Changing a nanobody against SdhE, design by design

The target is the FAD assembly factor SdhE from Celeribacter.

Target sequence: MTETHEHRLKRIKIRAWRRGIKEMDLLIGGYADAHLAAMTVEELDAFEHMMDENDQDLLSWVTHQEPTPAHFKVMLDKVVAFADPKLWLK

Starting nanobody, numbered sequentially rather than by an antibody scheme: EVQLVESGGGVVQPGGSLRLSCAASGFLSHYLFLSWVRQAPGKGPEWVSWILTVNDKTFYADSVKGRFTISRDNSKNTLYLQMNSLRPEDTALYYCATDPLLEGFPSSSSQGTLVTVSS

Folding the sequences together gives this model.
């Protein structure tokens, strides 16, 4: 038996908040808290695939130091667009 | 380690305006978030505004929304805070920051730029 949907969401949420740099904690963890339960399977697959990447690479893509790989662009753009510092400070 | 130098503070009357500048030793565009933080005498640090470098989306504390404008000029590697309709409660030492959290802020090496709004 493979992982249940509920167990998958809990595991992804933990990974989203346990990043190597605080910018990624805030972006990825904050997005997961708000959206994870409503993601389709395809969106969950894309989100998890993005989270497998190194945090410095993710940072370099979102700050445009390097081109964003095409297959990550849709998900990363959504994550950045959601960013809200009022949610981070409380 | 980027070095940040704030300038443009001064003494103004209520209702006045000031424009703060933040110069940096490294590229500000390499940081995801740039912000202005202030600390009034006897109070803890208070964030004022954020800008996302990827799309220039801006965010403001409710206390300054509509009066302050954060912006940046990538060609000059400079972050700005335009402060209009200044009030006495805006009196504080103002700092720019590349860290989106206030934990441990301000560092002991930060100088900031002083804004005094007095009648």
């Amino acid at each position: 038996m493979t992982e249940t949907h509920e167990h998958r969401l809990k595991r992804i949420k933990i990974r989203a908040w346990r990043r190597g740099i605080k910018e990624m904690d805030l972006l990825i963890g904050g997005y997961a808290d708000a959206h994870l339960a409503a993601m389709t399977v395809e969106e969950l697959d894309a989100f998890e695939h993005m989270m497998d990447e190194n945090d410095q690479d993710l940072l370099s893509w979102v700050t445009h130091q390097e081109p964003t790989p095409a297959h990550f662009k849709v998900m990363l753009d959504k994550v950045v667009a959601f960013a809200d510092p009022k949610l981070w400070l409380k | 380690e980027v070095q940040l130098v704030e300038s443009g503070g001064g003494v103004v009357q209520p209702g006045g305006s000031l424009r703060l500048s933040c110069a940096a030793s490294g590229f500000l565009s390499h940081y995801l978030f740039l912000s202005w933080v202030r600390q009034a005498p006897g109070k803890g640090p208070e964030w004022v505004s954020w800008i996302l470098t990827v799309n220039d989306k801006t965010f403001y504390a409710d206390s300054v929304k509509g009066r302050f404008t954060i912006s940046r000029d990538n060609s000059k590697n400079t972050l700005y805070l335009q402060m209009n309709s200044l009030r006495p409660e805006d009196t504080a030492l103002y700092y720019c920051a590349t860290d989106p959290l206030l934990e441990g802020f301000p560092s002991s090496s930060s100088q900031g730029t002083l804004v005094t709004v007095s009648s």

All structures and binding outcomes here are computed predictions, not measurements.

The first design makes S29L, H30Q, W50Y and L101W. In the starting binder, Ser29 grazes target Thr63, His30 hydrogen-bonds to Gln65, Trp50 rests on Pro85 and Leu89, and Leu101 meets Lys22 and Leu26. Predicted binding under these changes is impaired. Tyr50 keeps both partners, but Gln30 loses the hydrogen bond and Trp101 loses Leu26. The salt bridge from binder Asp62 to target Lys86 also goes, and these losses may outweigh new hydrogen bonds to the target backbone. The starting sequence remains the incumbent, the best design so far.

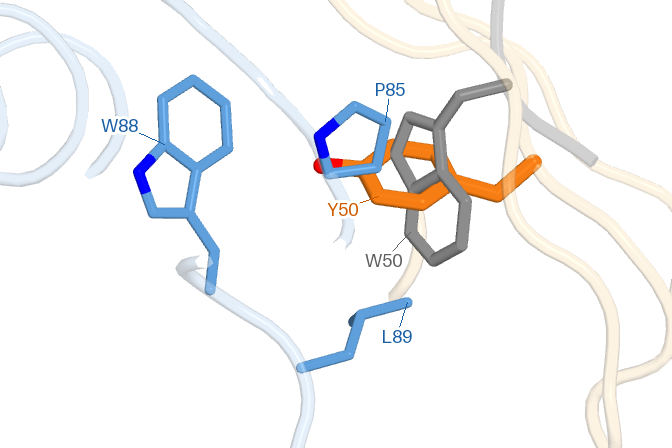
W50Y, with the old side chain gray, the new one orange, and target Pro85, Trp88 and Leu89 blue. These views use one predicted model apiece and draw its polar contacts as dashes; a bond that most other predictions lack is treated as absent in the text.

Next come H30T and L32H. Binder His30 bonds to target Gln65, while Leu32 sits against Glu23, Leu27, Val62 and Thr63. If these changes were made, binding would probably be severely compromised. The variant cannot be placed reliably on the target, so there are no new contacts to read. A polar histidine may be a poor fit for that partly greasy patch.

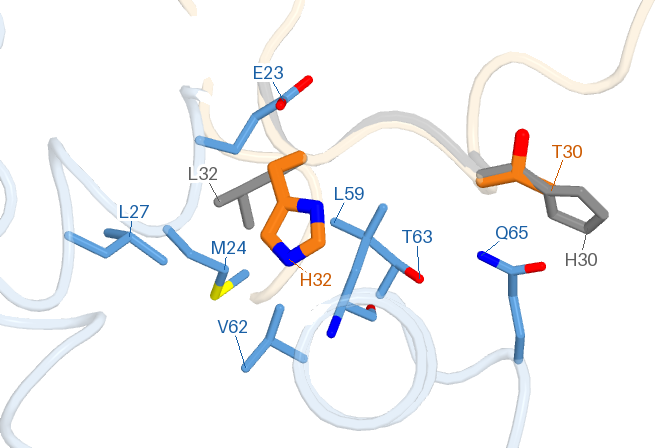
L32H and H30T, laid onto the earlier pose, near target Glu23, Leu27, Val62, Thr63 and Gln65.

The third design combines L32I, L101M, G104S and S107R. Binder Leu32 occupies the patch just described, Leu101 touches target Lys22 and Leu26, and Gly104 and Ser107 have no lasting contact. Binding-wise, this variant is predicted to be improved, and it becomes the incumbent with all four changes. Ile32 meets target Glu23, Leu59 and Val62, Met101 keeps only Lys22, and the other two still lack steady partners. Elsewhere, binder Leu52 gains target Asp84 and Trp88, and Asn55 bonds to the Val80 backbone, although the Asp62 salt bridge is lost. The binder may be settling into a better fit, but no single change can take the credit.

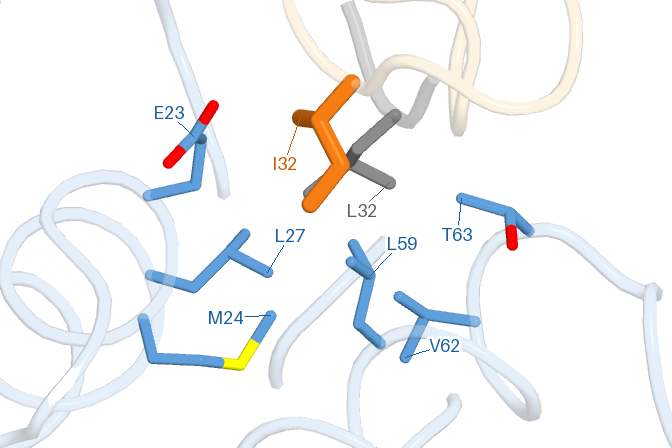
L32I among target Glu23, Leu27, Leu59, Val62 and Thr63.

Now take F33I and N55A. In the incumbent, Phe33 lies against target Glu23, Leu26 and Trp88, and Asn55 hydrogen-bonds to the backbone of Val80 and Ala83. With this pair, the modelled complex seems far more loosely bound, and no dependable arrangement emerges. Alanine cannot make side-chain hydrogen bonds and isoleucine lacks a broad aromatic face, so either could be responsible.

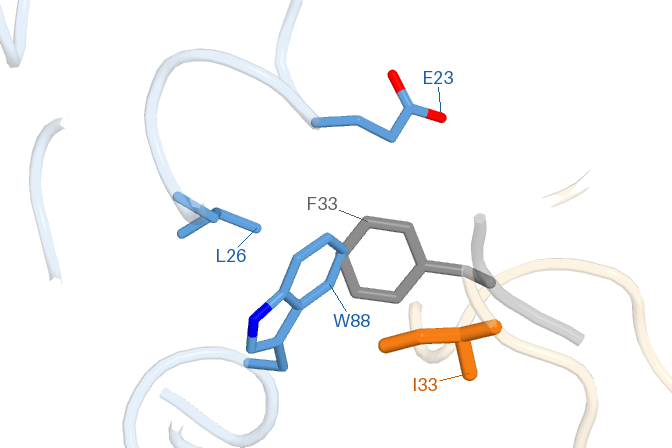
F33I beside target Glu23, Leu26 and Trp88.

Another design brings W50R, T58E, F59Y and P100N. Binder Trp50 and Phe59 share target Pro85 and Leu89, with Phe59 also reaching Lys86. Thr58 skims Pro85, and Pro100 contacts Lys22 and Leu26. Binding under these changes is predicted to be badly impaired. The binder's position is uncertain, plausibly because charged and polar groups replace nonpolar packing surfaces.

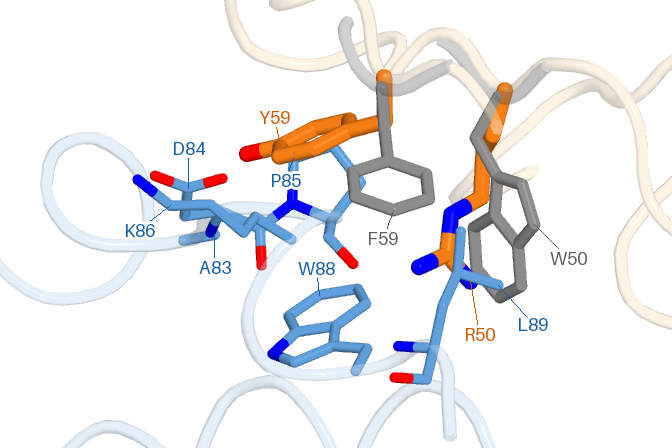
F59Y and W50R, laid onto the earlier pose, near target Pro85, Lys86, Trp88 and Leu89.

The sixth design pairs F59L with P106R. Binder Phe59 covers target Pro85, Lys86 and Leu89, whereas Pro106 has no steady partner. If both changes were made, binding would probably be improved, so both pass into the incumbent. Binder Leu59 retains target Pro85 and Lys86 but gives up Leu89, and Arg106 makes no consistent contact. A smaller hydrophobic side chain may sit more comfortably here, but the contacts do not really explain the gain.

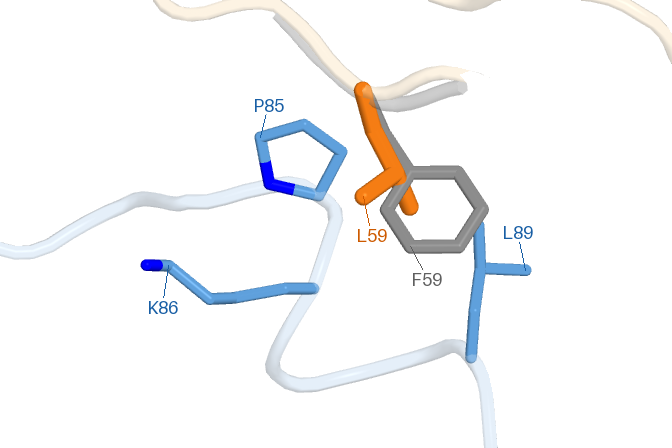
F59L against target Pro85, Lys86 and Leu89.

Next are I32V, F33N, L52F and L59Y. The incumbent's Ile32 touches target Glu23 and Leu59, and its Phe33 touches Trp88. Binder Leu52 nestles among target Ala83, Asp84, Pro85 and Trp88, while binder Leu59 meets Pro85 and Lys86. This variant is expected to bind much more weakly, and it finds no convincing placement. It may remove useful packing at 32 and 33 while crowding 52 and 59.

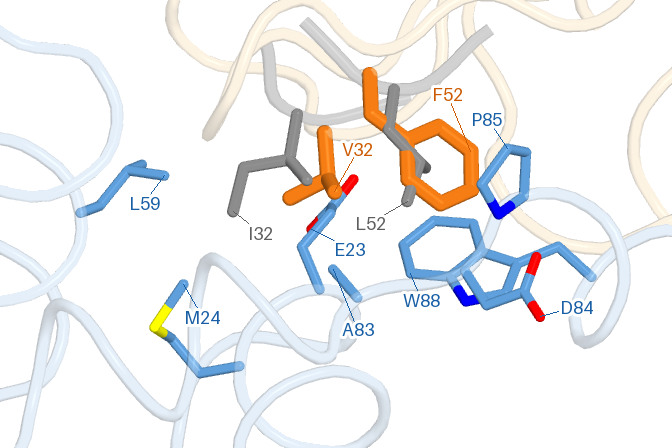
L52F and I32V with target Glu23, Leu59, Ala83, Asp84, Pro85 and Trp88.

Consider V54F with T98V. Binder Val54 sits against target Val62 and Val80, and Thr98 only brushes Glu23. With these changes, the computed complex seems much more loosely bound. Phe54 keeps both valines and adds Ala83, while Val98 stays marginal. The contacts alone do not explain the drop, though the ring may be too bulky for this spot. Touching more residues need not mean fitting better.

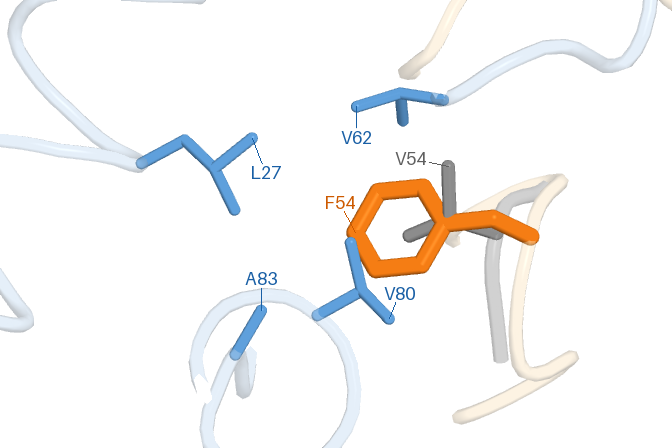
V54F near target Leu27, Val62, Val80 and Ala83.

The ninth design alters one loop through S29I, H30W, I32T and F33Y. The old binder residues respectively graze target Thr63, lean on Gln65, meet Glu23 and Leu59, and touch Trp88. Predicted binding under this set is greatly impaired, with no trustworthy geometry. Added bulk at 30 or new hydroxyls at 32 and 33 could disturb the loop's packing.

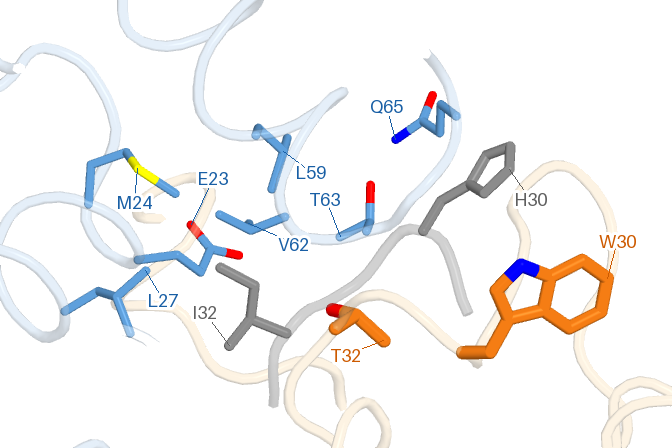
H30W and I32T, laid onto the earlier pose, near target Glu23, Leu59, Thr63 and Gln65.

I32L and L59F restore two starting residues. Binder Ile32 currently contacts target Glu23 and Leu59, and binder Leu59 contacts Pro85 and Lys86. If these were made, binding would probably be heavily compromised. Leu32 trades target Leu59 for Leu27, Phe59 regains Leu89, and binder Trp50 picks up Trp88. This suggests that at least one of the incumbent's two residues matters, perhaps through shape, since all these side chains are hydrophobic.

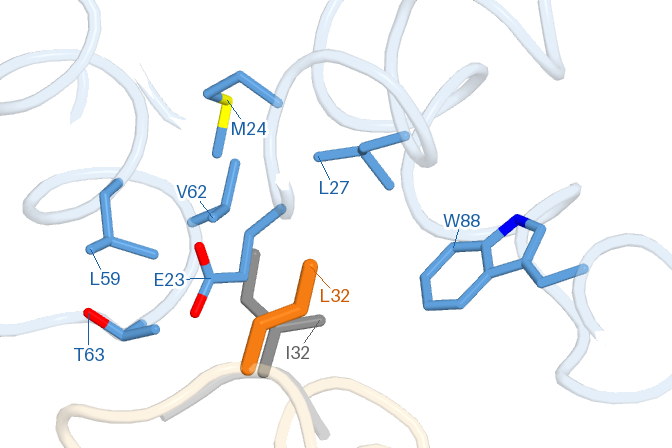
I32L among target Glu23, Leu27, Leu59 and Trp88.

Then come V54K and L59Y. Binder Val54 adjoins target Val62 and Val80, and binder Leu59 lies on Pro85 and Lys86. Binding-wise, the variant is predicted to be strongly impaired, and its placement is unresolved. Putting a charge against two valines is a plausible cost, though the tyrosine may contribute.

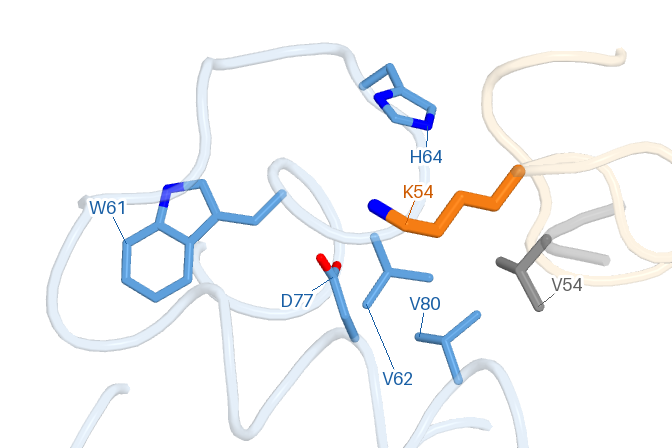
V54K near target Val62, His64, Asp77 and Val80.

The twelfth design carries S29P, H30Y, I32L and N55F. Binder Ser29 skims target Thr63, His30 touches Gln65, Ile32 meets the target's Glu23 and Leu59, and Asn55 bonds to the Val80 and Ala83 backbone. With these changes, the predicted complex seems far looser and has no well-defined arrangement. Phenylalanine cannot replace the amide's hydrogen bonds, and proline may distort its loop.

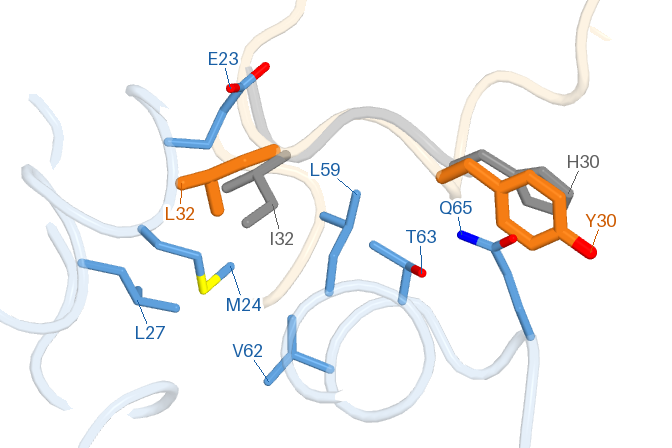
I32L and H30Y, laid onto the earlier pose, near target Glu23, Leu59, Thr63 and Gln65.

S29L and L102I act at the margins, where binder Ser29 just reaches target Thr63 and Leu102 has no persistent contact. Binding under this pair is predicted to be impaired. Both new residues remain peripheral, but binder Met101 loses target Lys22. The change at neighbouring position 102 may shift that loop, although S29L cannot be excluded.

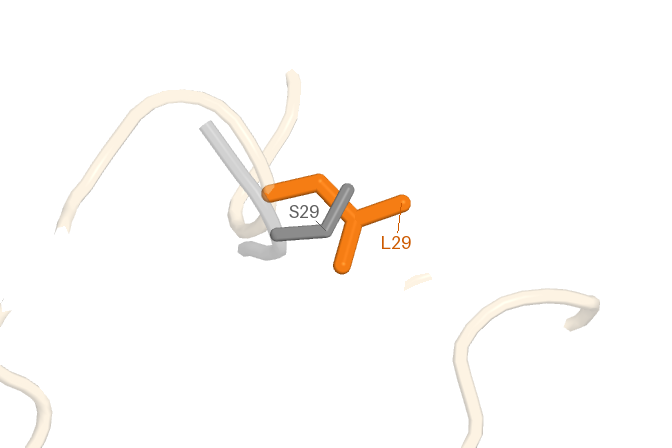
S29L, with no target residue close enough to be drawn.

Next, I32L, L59F, M101L and S104G leave only Arg106 and Arg107 different from the start. Binder Ile32 touches target Glu23 and Leu59, binder Leu59 touches Pro85 and Lys86, Met101 meets Lys22, and Ser104 has no regular partner. If these reversions were made, binding would probably be greatly compromised. Leu32 now meets target Glu23, Val62 and Thr63, Phe59 spans Ala83 to Pro85, and Leu101 adds Leu26. The two arginines alone appear insufficient to reproduce the incumbent's advantage.

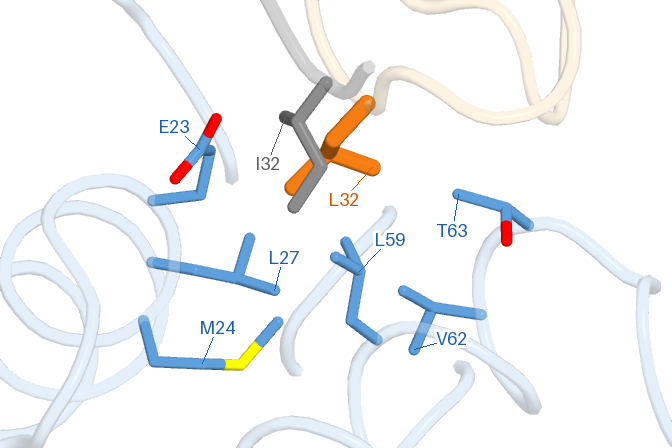
I32L beside target Glu23, Leu59, Val62 and Thr63.

Now take S29K and L52F. Binder Ser29 lightly touches target Thr63, and Leu52 lies among Ala83, Asp84, Pro85 and Trp88. This variant's predicted binding is sharply impaired. Both replacements keep the same partners, so the contacts offer no explanation. A rigid ring may fit less well than leucine, but the lysine's effect is not separated out.

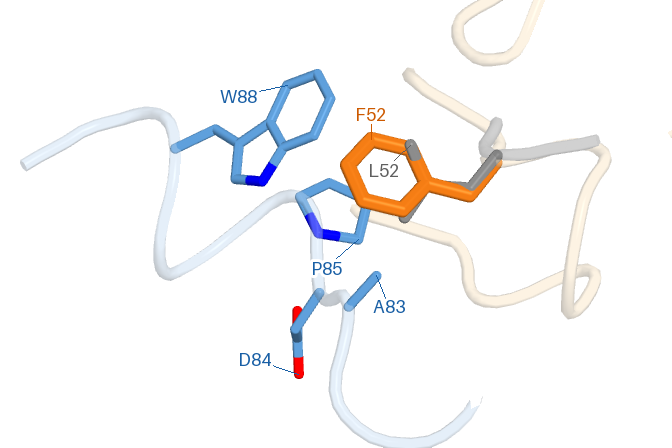
L52F against target Ala83, Asp84, Pro85 and Trp88.

Another design makes S29Y, F33Q, L52P and L59I. Binder Ser29 brushes target Thr63, Phe33 and Leu52 share Trp88, Leu52 also covers Ala83 to Pro85, and binder Leu59 meets Pro85 and Lys86. With these changes, the modelled complex seems much more weakly held, and no reliable pose forms. Altering both of those Trp88 partners may dismantle the packing there, and proline could strain the backbone.

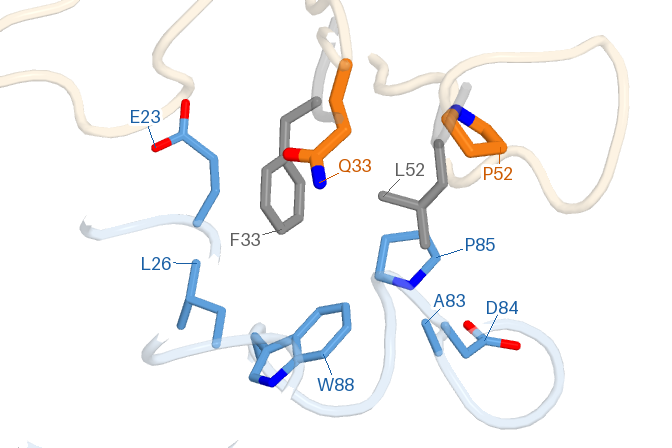
F33Q and L52P, laid onto the earlier pose, near target Glu23, Ala83, Pro85 and Trp88.

H30T and N55I replace binder His30, which rests on target Gln65, and Asn55, which bonds to the Val80 and Ala83 backbone. Binding under these changes is expected to be severely impaired, and the binder has no clear placement. Isoleucine, like alanine and phenylalanine before it, lacks the hydrogen-bonding amide. That is a plausible common cause, though position 55 never changes alone.

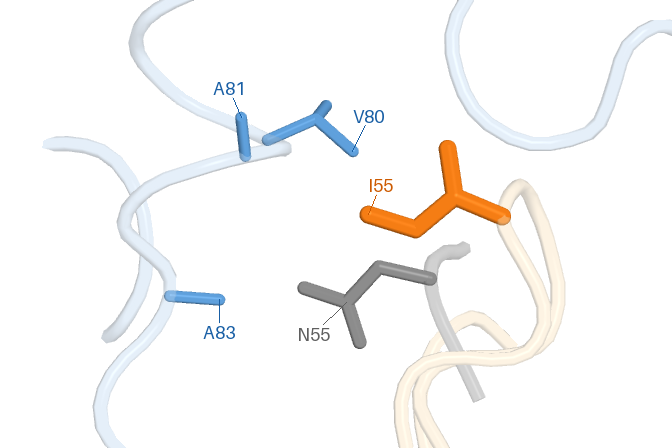
N55I beside target Val80, Ala81 and Ala83.

The best design overall is the sixth, carrying L32I, F59L, L101M, G104S, P106R and S107R. It is predicted to bind far better than the start, with moderate confidence in the modelled interface.

Final sequence: EVQLVESGGGVVQPGGSLRLSCAASGFLSHYIFLSWVRQAPGKGPEWVSWILTVNDKTLYADSVKGRFTISRDNSKNTLYLQMNSLRPEDTALYYCATDPMLESFRRSSSQGTLVTVSS

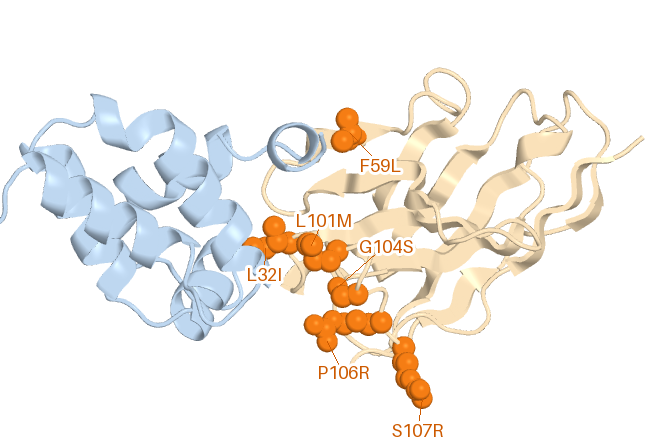
The final complex, with the target pale blue, the binder pale orange, and side chains that differ from the start as orange spheres.

Against SdhE, the predictions favor closely fitted hydrophobic side chains plus hydrogen bonds to the target backbone. The clearest preference is for the binder pair Ile32, against target Glu23 and Leu59, and Leu59, against target Pro85 and Lys86. Aliphatic residues also seem to suit binder position 52, by target Ala83 to Pro85 and Trp88, and position 54, by Val62 and Val80. The binder's aromatic Phe33 and Trp50 cover target Trp88 and Leu89, while His30, Pro100 and Met101 meet Gln65, Leu26 and Lys22 respectively. Binder Asn55 and Lys57 supply hydrogen bonds to the target backbone at Val80, Ala81 and Ala83.

The predictions disfavor designs with aromatic rings at binder positions 52, 54 or 59, polar or charged replacements at 32, 33, 50 or 54, or no amide at 55. Since every design changes several residues at once, each position's preference remains an inference.